# Fitting an antibody to a bacterial DUF4242 protein

The surface this antibody covers is mostly helical, with a few adjoining loops, and mixes acidic side chains with nonpolar ones. It belongs to a bacterial DUF4242 domain-containing protein. The binder is an Fv, a pair of heavy-chain and light-chain variable domains.

Target sequence: MKNFMVTHTLKSDEAMDAPFQALETMSEADIRGAMKNEKASFQMQWNAGKADKVMFCWWKAESPEAIVETLGDMAQLFDNDIREMPNVYDFKD

Starting antibody: VH: EVQLVQSGAEVKKPGSSVKVSCKASGYTNRFYATSWVRQAPGQGLEWMGEIFHLFDTTYYAQKFQGRVTITADESTSTAYMELSSLRSEDTAVYYCARRSIWDSALQYWGQGTLVTVSS VL: NFMLTQPHSVSESPGKTVTISCTRSSGSISSMSLQWYQQRPGSAPTTVIYRGKNRASGVPDRFSGSIDSSSNSASLTISGLKTEDEADYYCQSKDSSRRVAVFGGGTKLTVL

A model of the two together, with the target as the first chain:
């Protein structure tokens, strides 16, 4: 598994509500299962709030294609910039 | 809980068109796709196409490309499948089914609509 | 551009175990888009397994799904067979474009 940073740029303000709708209609187990499979595993997301159209997501995956496949129809909500990050330094407290 | 209710059975002549409706009730939103699946008598399931409701984007199986049109009316929570140039081999039960954009599983199914094509 | 091949029928006695296979003809099989549906006569299909191995709500734990990458296939395994398990079972996956779905030919399960 390789590390990727995915920059999601939302195509519309309405698309920003998709993650919120998932929290209202899906169990935590299903949300986690939809973002993890044999080829890709979502790890963490950063965003500046609903008004911001950009989200940064850490993925572990075999390839960029595996991330896009895992996102499925969600990939249509974003312009996705997928960049492999082979160097990781952890300075958390 | 989502329920999908389809329009009633139809008898059609070869060369005509049919338009089947699929109305969703209960929780509804734009973060889903509605798929159409048919089943000829004694045969298996055959995926025809789907509509992704947020952008009204449609995808069709190659076999049906050019003969099938899938549409939706958000104001009535209703999806439609129109199949043109009907032949006897189009006799089947036509199902609508719904999936979340988060998942590929067709979680909710309509009751099916029998379309009989005969001369 | 691919097919999903299932056995036409399988049969087994109550209390035993049956495995229904689903082999993908081209492209790699993935649990992410692999579902199993059950259809009883006269009824619409219902989801049994989604994303390769997850049971749908209300499905007994004697139903399980698995993926074998080396044979490019998926399996639905039903243990402790009951007469109510008698049905048609279909696998489903997406094609290489990831825009269209494909069903397997279906497997009739008979419980004798």
């Amino acid at each position: 598994m390789k590390n990727f940073m995915v920059t999601h740029t939302l195509k519309s303000d309405e698309a920003m509500d998709a993650p919120f709708q998932a929290l209202e209609t899906m169990s935590e187990a299903d949300i986690r299962g939809a973002m993890k499979n044999e080829k890709a595993s979502f790890q963490m997301q950063w965003n500046a709030g609903k008004a911001d159209k950009v989200m940064f997501c850490w993925w572990k995956a075999e390839s960029p294609e595996a991330i896009v496949e895992t996102l499925g129809d969600m990939a249509q909500l974003f312009d996705n910039d997928i960049r492999e990050m082979p160097n990781v330094y952890d300075f958390k407290d | 809980e989502v329920q999908l209710v389809q329009s009633g059975a139809e008898v059609k002549k070869p060369g005509s068109s049919v338009k089947v409706s699929c109305k969703a009730s209960g929780y509804t939103n734009r973060f889903y796709a509605t798929s159409w699946v048919r089943q000829a008598p004694g045969q298996g399931l055959e995926w025809m196409g789907e509509i992704f409701h947020l952008f009204d984007t449609t995808y069709y199986a190659q076999k049906f490309q050019g003969r099938v049109t899938i549409t939706a009316d958000e104001s009535t929570s209703t999806a439609y499948m129109e199949l043109s140039s009907l032949r006897s081999e189009d006799t089947a039960v036509y199902y609508c089914a719904r999936r979340s954009i988060w998942d590929s599983a067709l979680q909710y199914w309509g009751q099916g609509t029998l379309v009989t094509v005969s001369s | 551009n691919f097919m999903l091949t299932q056995p036409h029928s399988v049969s087994e006695s109550p209390g035993k175990t049956v495995t229904i296979s689903c082999t993908r003809s081209s492209g790699s099989i993935s649990s992410m888009s692999l579902q199993w549906y059950q259809q009883r006569p006269g009824s619409a299909p219902t989801t049994v397994i989604y994303r390769g191995k997850n049971r749908a709500s209300g499905v007994p734990d004697r139903f399980s799904g698995s993926i074998d990458s080396s044979s490019n296939s998926a399996s639905l395994t039903i243990s402790g067979l009951k007469t109510e398990d008698e049905a048609d079972y279909y696998c489903q996956s997406k094609d290489s474009s990831r825009r269209v779905a494909v069903f397997g030919g279906g497997t009739k399960l008979t419980v004798l």

All structures and outcomes here are computed, by predicting each complex and assessing its interface, rather than measured. Residues are numbered sequentially along each chain. Each mutant is built on and compared with the template, the best design so far.

## 1. Heavy-chain Phe31Asn

Problem: What happens when a small amide replaces an aromatic ring in the binding loop CDR-H1?

Solution: The change is predicted to destabilize the complex. Neither the starting antibody nor the mutant can be placed reliably on the target, so contacts cannot explain why.

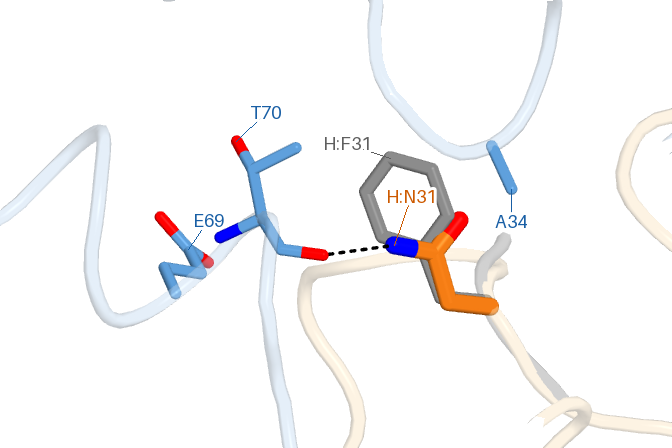
Heavy-chain Phe31Asn, with the old binder overlaid on the new pose, shows the old side chain in gray, the new in orange and target Ala34, Glu69 and Thr70 in blue. These views use one predicted model apiece and draw its polar contacts as dashes; only those that persist from model to model count as bonds in the text.

## 2. Heavy-chain Trp102Val/light-chain Arg98Ser

Problem: Do smaller side chains suit CDR-H3 and CDR-L3?

Solution: Together they are predicted to destabilize the complex. A large ring and a positive charge disappear at once, and the binding geometry remains uncertain.

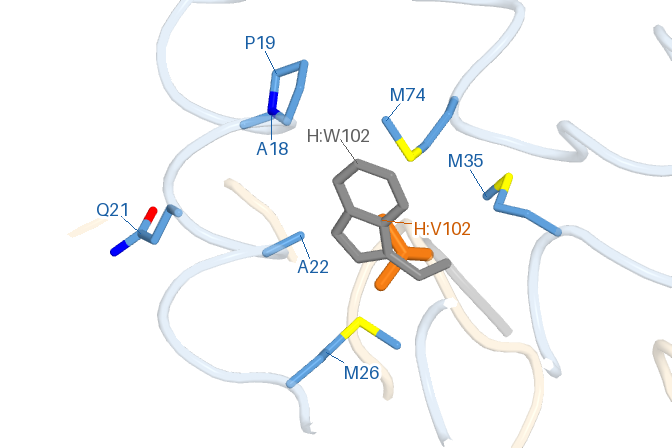
Heavy-chain Trp102Val is shown with target Ala18, Gln21, Met26 and Met74.

## 3. Light-chain Arg98Phe

Problem: What if this CDR-L3 arginine becomes aromatic?

Solution: Destabilization is predicted. Phenylalanine trades charge for a nonpolar face, but no trustworthy contacts show whether that is the cause.

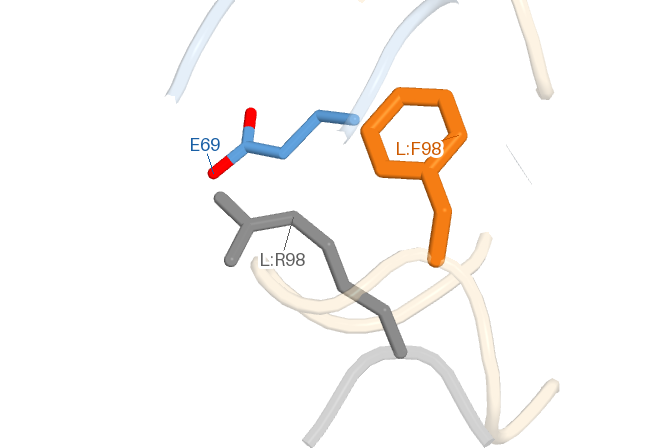
Light-chain Arg98Phe appears with target Glu69.

## 4. Heavy-chain Arg30Thr/light-chain Ser31Gly

Problem: How does trimming a residue in both CDR-H1 and CDR-L1 affect the complex?

Solution: The pair is predicted to destabilize it. The placement is unresolved, and the effects of the two changes cannot be separated.

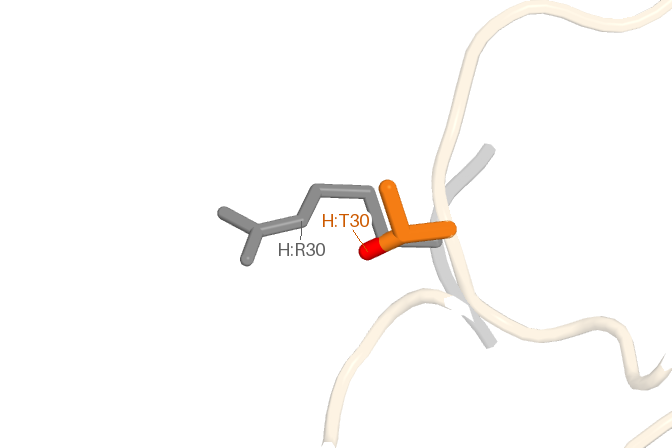
Heavy-chain Arg30Thr is shown with the old binder overlaid on the new pose.

## 5. Heavy-chain Arg99Gly/Trp102Val

Problem: What follows when CDR-H3 gives up two large side chains?

Solution: The predicted complex is less stable. Glycine generally loosens a backbone and valine offers less surface than tryptophan, though the models are too uncertain to confirm either explanation.

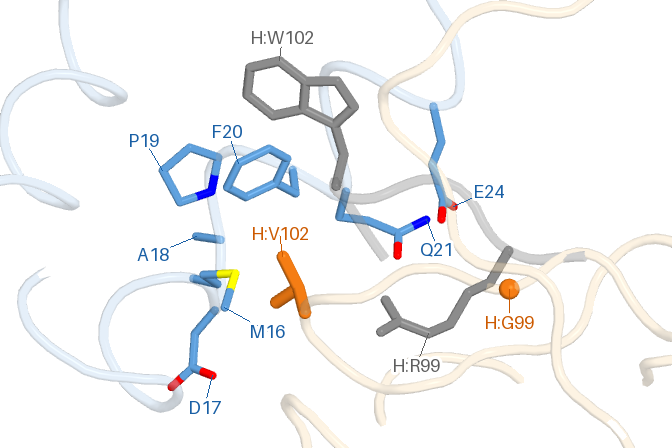
Heavy-chain Arg99Gly/Trp102Val appears with target Asp17, Phe20 and Gln21, the old binder overlaid on the new pose.

## 6. Heavy-chain Trp102Phe

Problem: Can a smaller aromatic stand in for the CDR-H3 tryptophan?

Solution: Phenylalanine is predicted to destabilize the complex. Although contacts remain unclear, this suggests that aromatic character alone is insufficient.

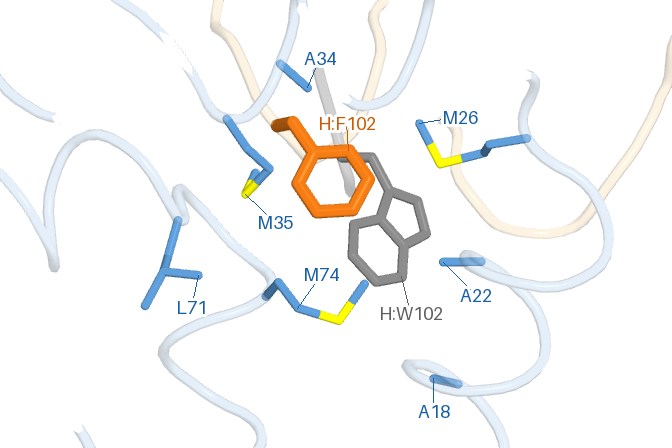
Heavy-chain Trp102Phe is drawn with target Ala22, Met26 and Met74.

## 7. Heavy-chain Ile101Pro

Problem: How does proline fare next door in CDR-H3?

Solution: It is predicted to destabilize the complex. Proline restricts the backbone and removes its amide hydrogen, which might disturb the loop, but there is no dependable structure to check.

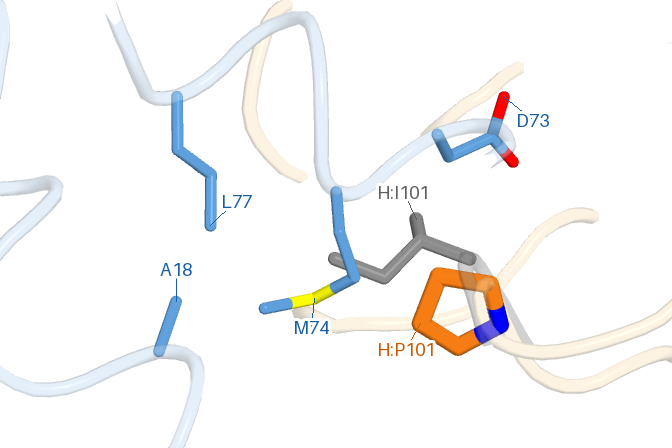
Heavy-chain Ile101Pro appears with target Asp73, Met74 and Leu77.

## 8. Heavy-chain Arg30Lys/Phe31Tyr

Problem: What do two conservative changes in CDR-H1 do?

Solution: Predicted stability is about the same, and the template stays. The positive charge and aromatic ring both survive, which may explain the tolerance, although the placement is still doubtful.

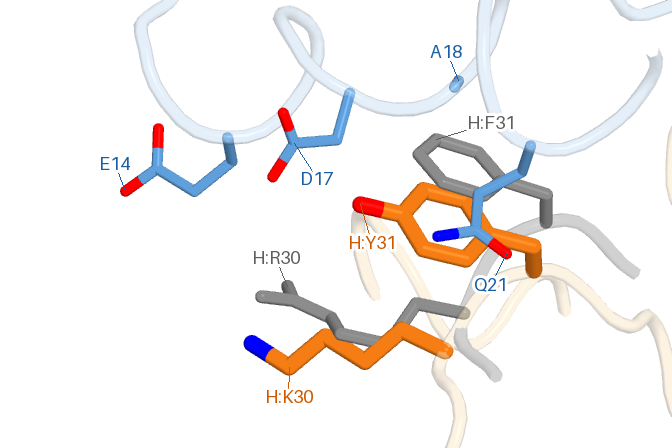
Heavy-chain Arg30Lys/Phe31Tyr is shown with target Glu14, Asp17, Ala18 and Gln21.

## 9. Heavy-chain Trp102Val

Problem: What does this CDR-H3 valine do on its own?

Solution: Alone, it is also predicted to destabilize the complex. No reliable contacts emerge, but the result suggests that it contributes to the losses in mutants 2 and 5.

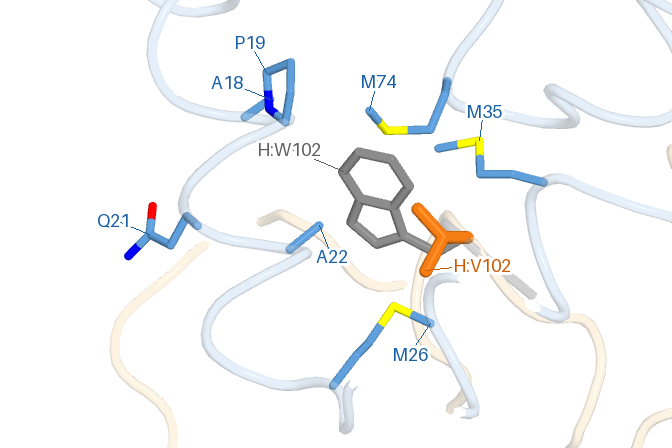
Heavy-chain Trp102Val is drawn with target Ala18, Ala22, Met26 and Met74.

## 10. Heavy-chain Trp102Met/light-chain Arg98Tyr

Problem: How does a flexible methionine in CDR-H3 combine with tyrosine in CDR-L3?

Solution: The combination is predicted to destabilize the complex. Methionine may be a poor substitute for a broad, flat ring, but the second change and an unsettled pose leave the cause open.

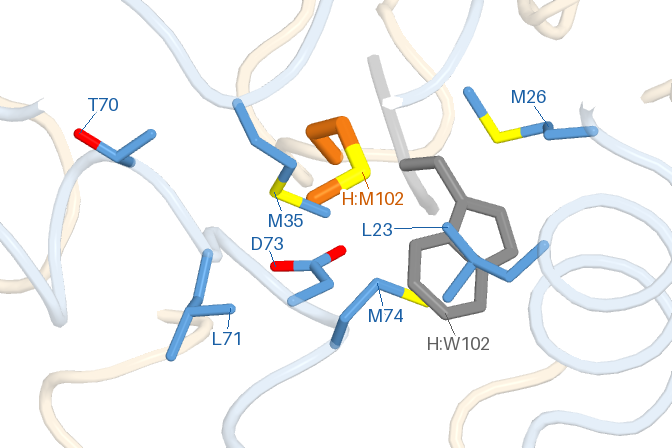
Heavy-chain Trp102Met appears with target Met26, Met35 and Met74.

## 11. Heavy-chain Arg30Tyr

Problem: Does an aromatic ring suit this charged CDR-H1 position?

Solution: The prediction is a less stable complex. Alongside mutants 4 and 8, this hints that positive charge matters here, though the geometry is too uncertain to identify a partner.

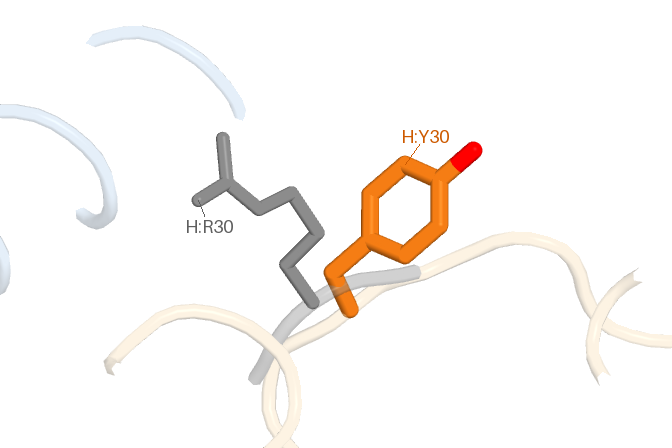
Heavy-chain Arg30Tyr is shown with the old binder overlaid on the new pose.

## 12. Light-chain Met32Ala/Ser97Ile

Problem: What if CDR-L1 loses bulk while CDR-L3 gains a branched nonpolar side chain?

Solution: The pair is predicted to stabilize the complex greatly, and this mutant becomes the template. The antibody now takes a well-defined position. Light-chain Ala32 rests against target Glu69, while light-chain Ile97 makes no consistent target contact. Alanine may allow an approach that methionine obstructs, but neither change is tested alone.

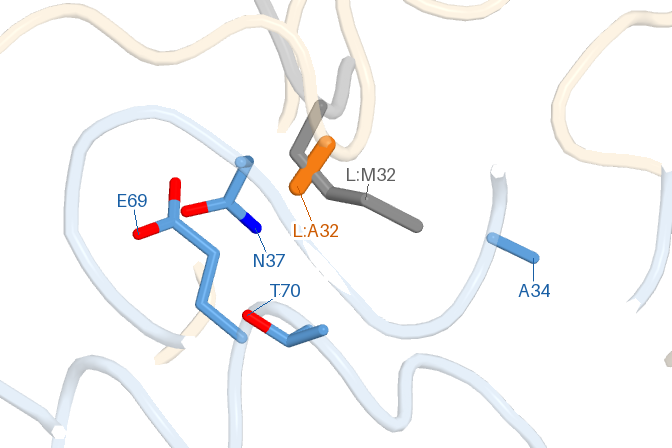
Light-chain Met32Ala is drawn with target Ala34, Asn37, Glu69 and Thr70.

## 13. Heavy-chain Phe55Met

Problem: How does a flexible nonpolar chain compare with a ring in CDR-H2?

Solution: Predicted stability is essentially unchanged, so phenylalanine stays. Both residues touch target Leu77, and methionine also reaches Lys11. Heavy-chain Leu54 shifts from target Ala15 to Leu77, while heavy-chain Ile101 loses target Asp73. The gains and losses plausibly cancel.

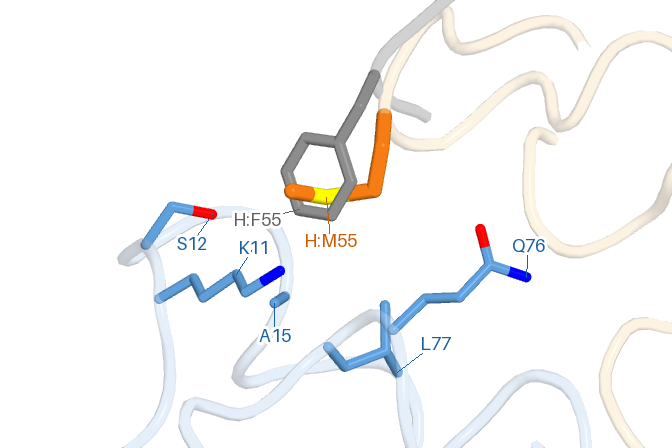
Heavy-chain Phe55Met appears with target Lys11, Ala15 and Leu77.

## 14. Light-chain Ser96Tyr

Problem: What happens when a small CDR-L3 serine becomes a large aromatic?

Solution: Tyrosine is predicted to stabilize the complex and joins the template. Serine touches only target Glu69, whereas tyrosine also covers Gly72, where the absence of a side chain probably leaves room for a ring against the helix. Heavy-chain Phe52 also gains contact with target Asp73, and light-chain Ser33 forms a hydrogen bond to target Glu69.

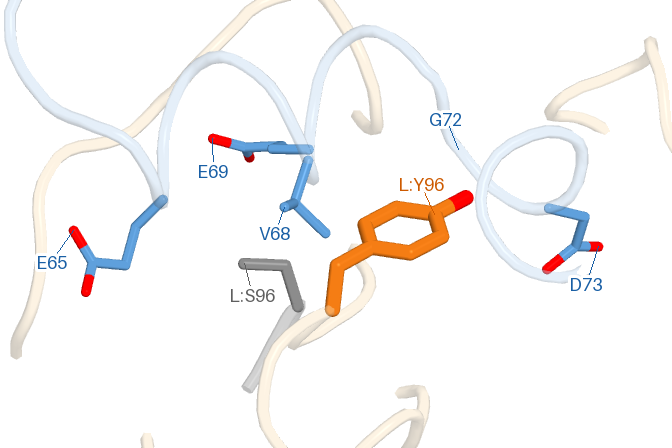
Light-chain Ser96Tyr is shown with target Glu69, Gly72 and Asp73.

## 15. Light-chain Arg51Lys/Tyr96Leu

Problem: What comes of exchanging one basic residue for another in CDR-L2 while placing leucine in CDR-L3?

Solution: A large destabilization is predicted, and the template stands. Light-chain Arg51 forms a salt bridge with target Asp30, hydrogen-bonds to its backbone and lies against Ala34; lysine merely grazes Ala34. Leucine keeps target Glu69 but loses Gly72.

Farther away, heavy-chain Ile101 loses target Leu77, and heavy-chain Trp102 loses target Gln21 and its hydrogen bond to Thr25. New CDR-L1 hydrogen bonds to target Lys39 and Glu69 apparently cannot compensate. Either change, or both, could be responsible.

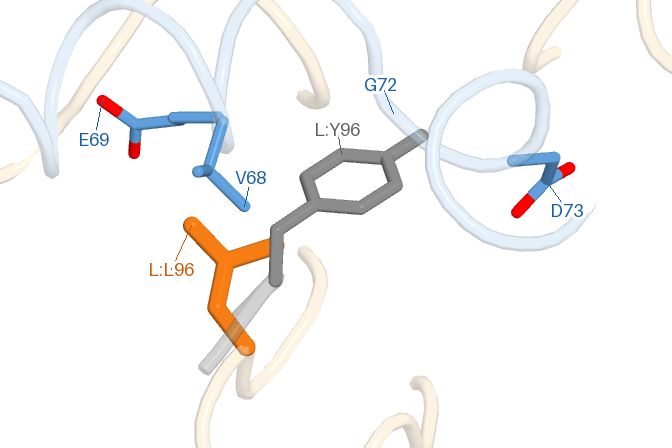
Light-chain Tyr96Leu is drawn with target Val68, Glu69, Gly72 and Asp73.

## 16. Heavy-chain Arg99Lys/light-chain Arg99Asn

Problem: What if a CDR-H3 arginine becomes lysine and a CDR-L3 arginine becomes neutral?

Solution: These changes are predicted to stabilize the complex, and both enter the template. Lysine preserves the salt bridge to target Asp73. The light-chain arginine lies against target Gln76, whereas asparagine only brushes Asp73 and Gln76. Heavy-chain Phe52 gains target Leu77, and light-chain Ser28 trades packing for a hydrogen bond with target Lys39. Smaller side chains may let the loops settle better, but the credit belongs to the pair.

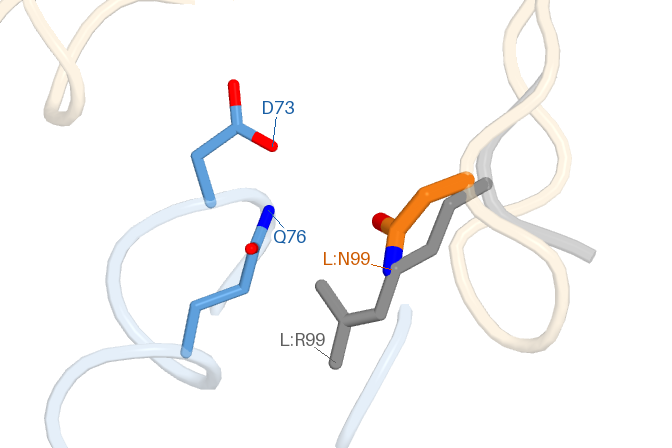
Light-chain Arg99Asn appears with target Asp73 and Gln76.

## 17. Light-chain Ser30Gly/Tyr50Val

Problem: What is the effect of shrinking a CDR-L1 serine and a framework tyrosine?

Solution: The predicted effect is roughly neutral, and the template is kept. Serine skims target Asn37, Glu38, Lys39 and Glu69, and glycine skims all but Asn37. Valine loses tyrosine's hydrogen bond to target Asp30. Contacts from other antibody residues to target Glu38, Lys39 and Asp73 also disappear, so the contacts do not explain the tolerance.

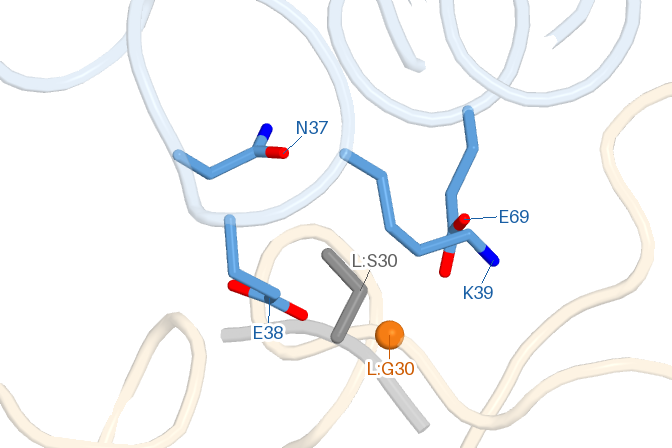
Light-chain Ser30Gly is shown with target Asn37, Glu38, Lys39 and Glu69.

## 18. Light-chain Tyr96Arg

Problem: Does a positive charge in CDR-L3 suit the acidic helix opposite?

Solution: Arginine is predicted to destabilize the complex, so tyrosine stays. Both touch target Glu69 and Gly72, and arginine replaces packing against Asp73 with a salt bridge. Heavy-chain Ile101 gains target Asp73, but heavy-chain Phe52 loses target Asp73 and Leu77. Since heavy-chain Lys99 and light-chain Lys94 already pair with that aspartate, another charge may add too little to repay the lost packing.

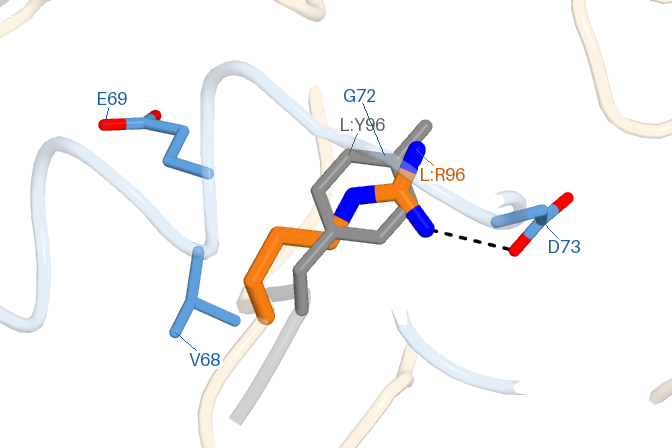
Light-chain Tyr96Arg is drawn with target Glu69, Gly72 and Asp73.

## What this target wants from a binder

The best design is mutant 16, which carries light-chain Met32Ala/Ser96Tyr/Ser97Ile/Arg99Asn and heavy-chain Arg99Lys. Its complex is predicted to be far more stable than the starting one.

Final antibody: VH: EVQLVQSGAEVKKPGSSVKVSCKASGYTNRFYATSWVRQAPGQGLEWMGEIFHLFDTTYYAQKFQGRVTITADESTSTAYMELSSLRSEDTAVYYCARKSIWDSALQYWGQGTLVTVSS VL: NFMLTQPHSVSESPGKTVTISCTRSSGSISSASLQWYQQRPGSAPTTVIYRGKNRASGVPDRFSGSIDSSSNSASLTISGLKTEDEADYYCQSKDYIRNVAVFGGGTKLTVL

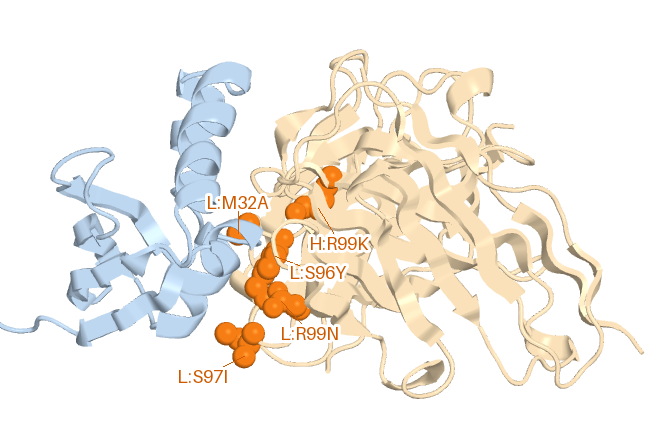
The whole final complex shows the target in pale blue, the antibody in pale orange and the side chains that differ from the start as orange spheres.

The predictions favor large nonpolar heavy-chain residues against the target's helices. Heavy-chain Trp102 contacts target Ala18, Gln21, Ala22, Met26 and Met74 and hydrogen-bonds to Thr25, and every mutant replacing it fares worse. Heavy-chain Ile101 and Phe52 cover target Leu77. In CDR-H1, the favored pattern is a positive residue at position 30, facing target Glu14, and an aromatic at 31, against target Asp17, Ala18 and Gln21.

On the light chain, the predictions favor small Ala32 beside target Glu69, paired with Ile97, which in the final model touches target Glu65 and Val68. They also favor tyrosine at position 96 over target Gly72. Light-chain serines supply hydrogen bonds to target Glu38, Lys39 and Glu69, while heavy-chain Lys99 and light-chain Lys94 meet the charge of target Asp73.

The predictions argue against proline at heavy-chain 101, replacing light-chain Arg98, and giving up light-chain Arg51 and Tyr96 together. Even on this acidic surface, they favor the ring at light-chain 96 over an extra salt bridge.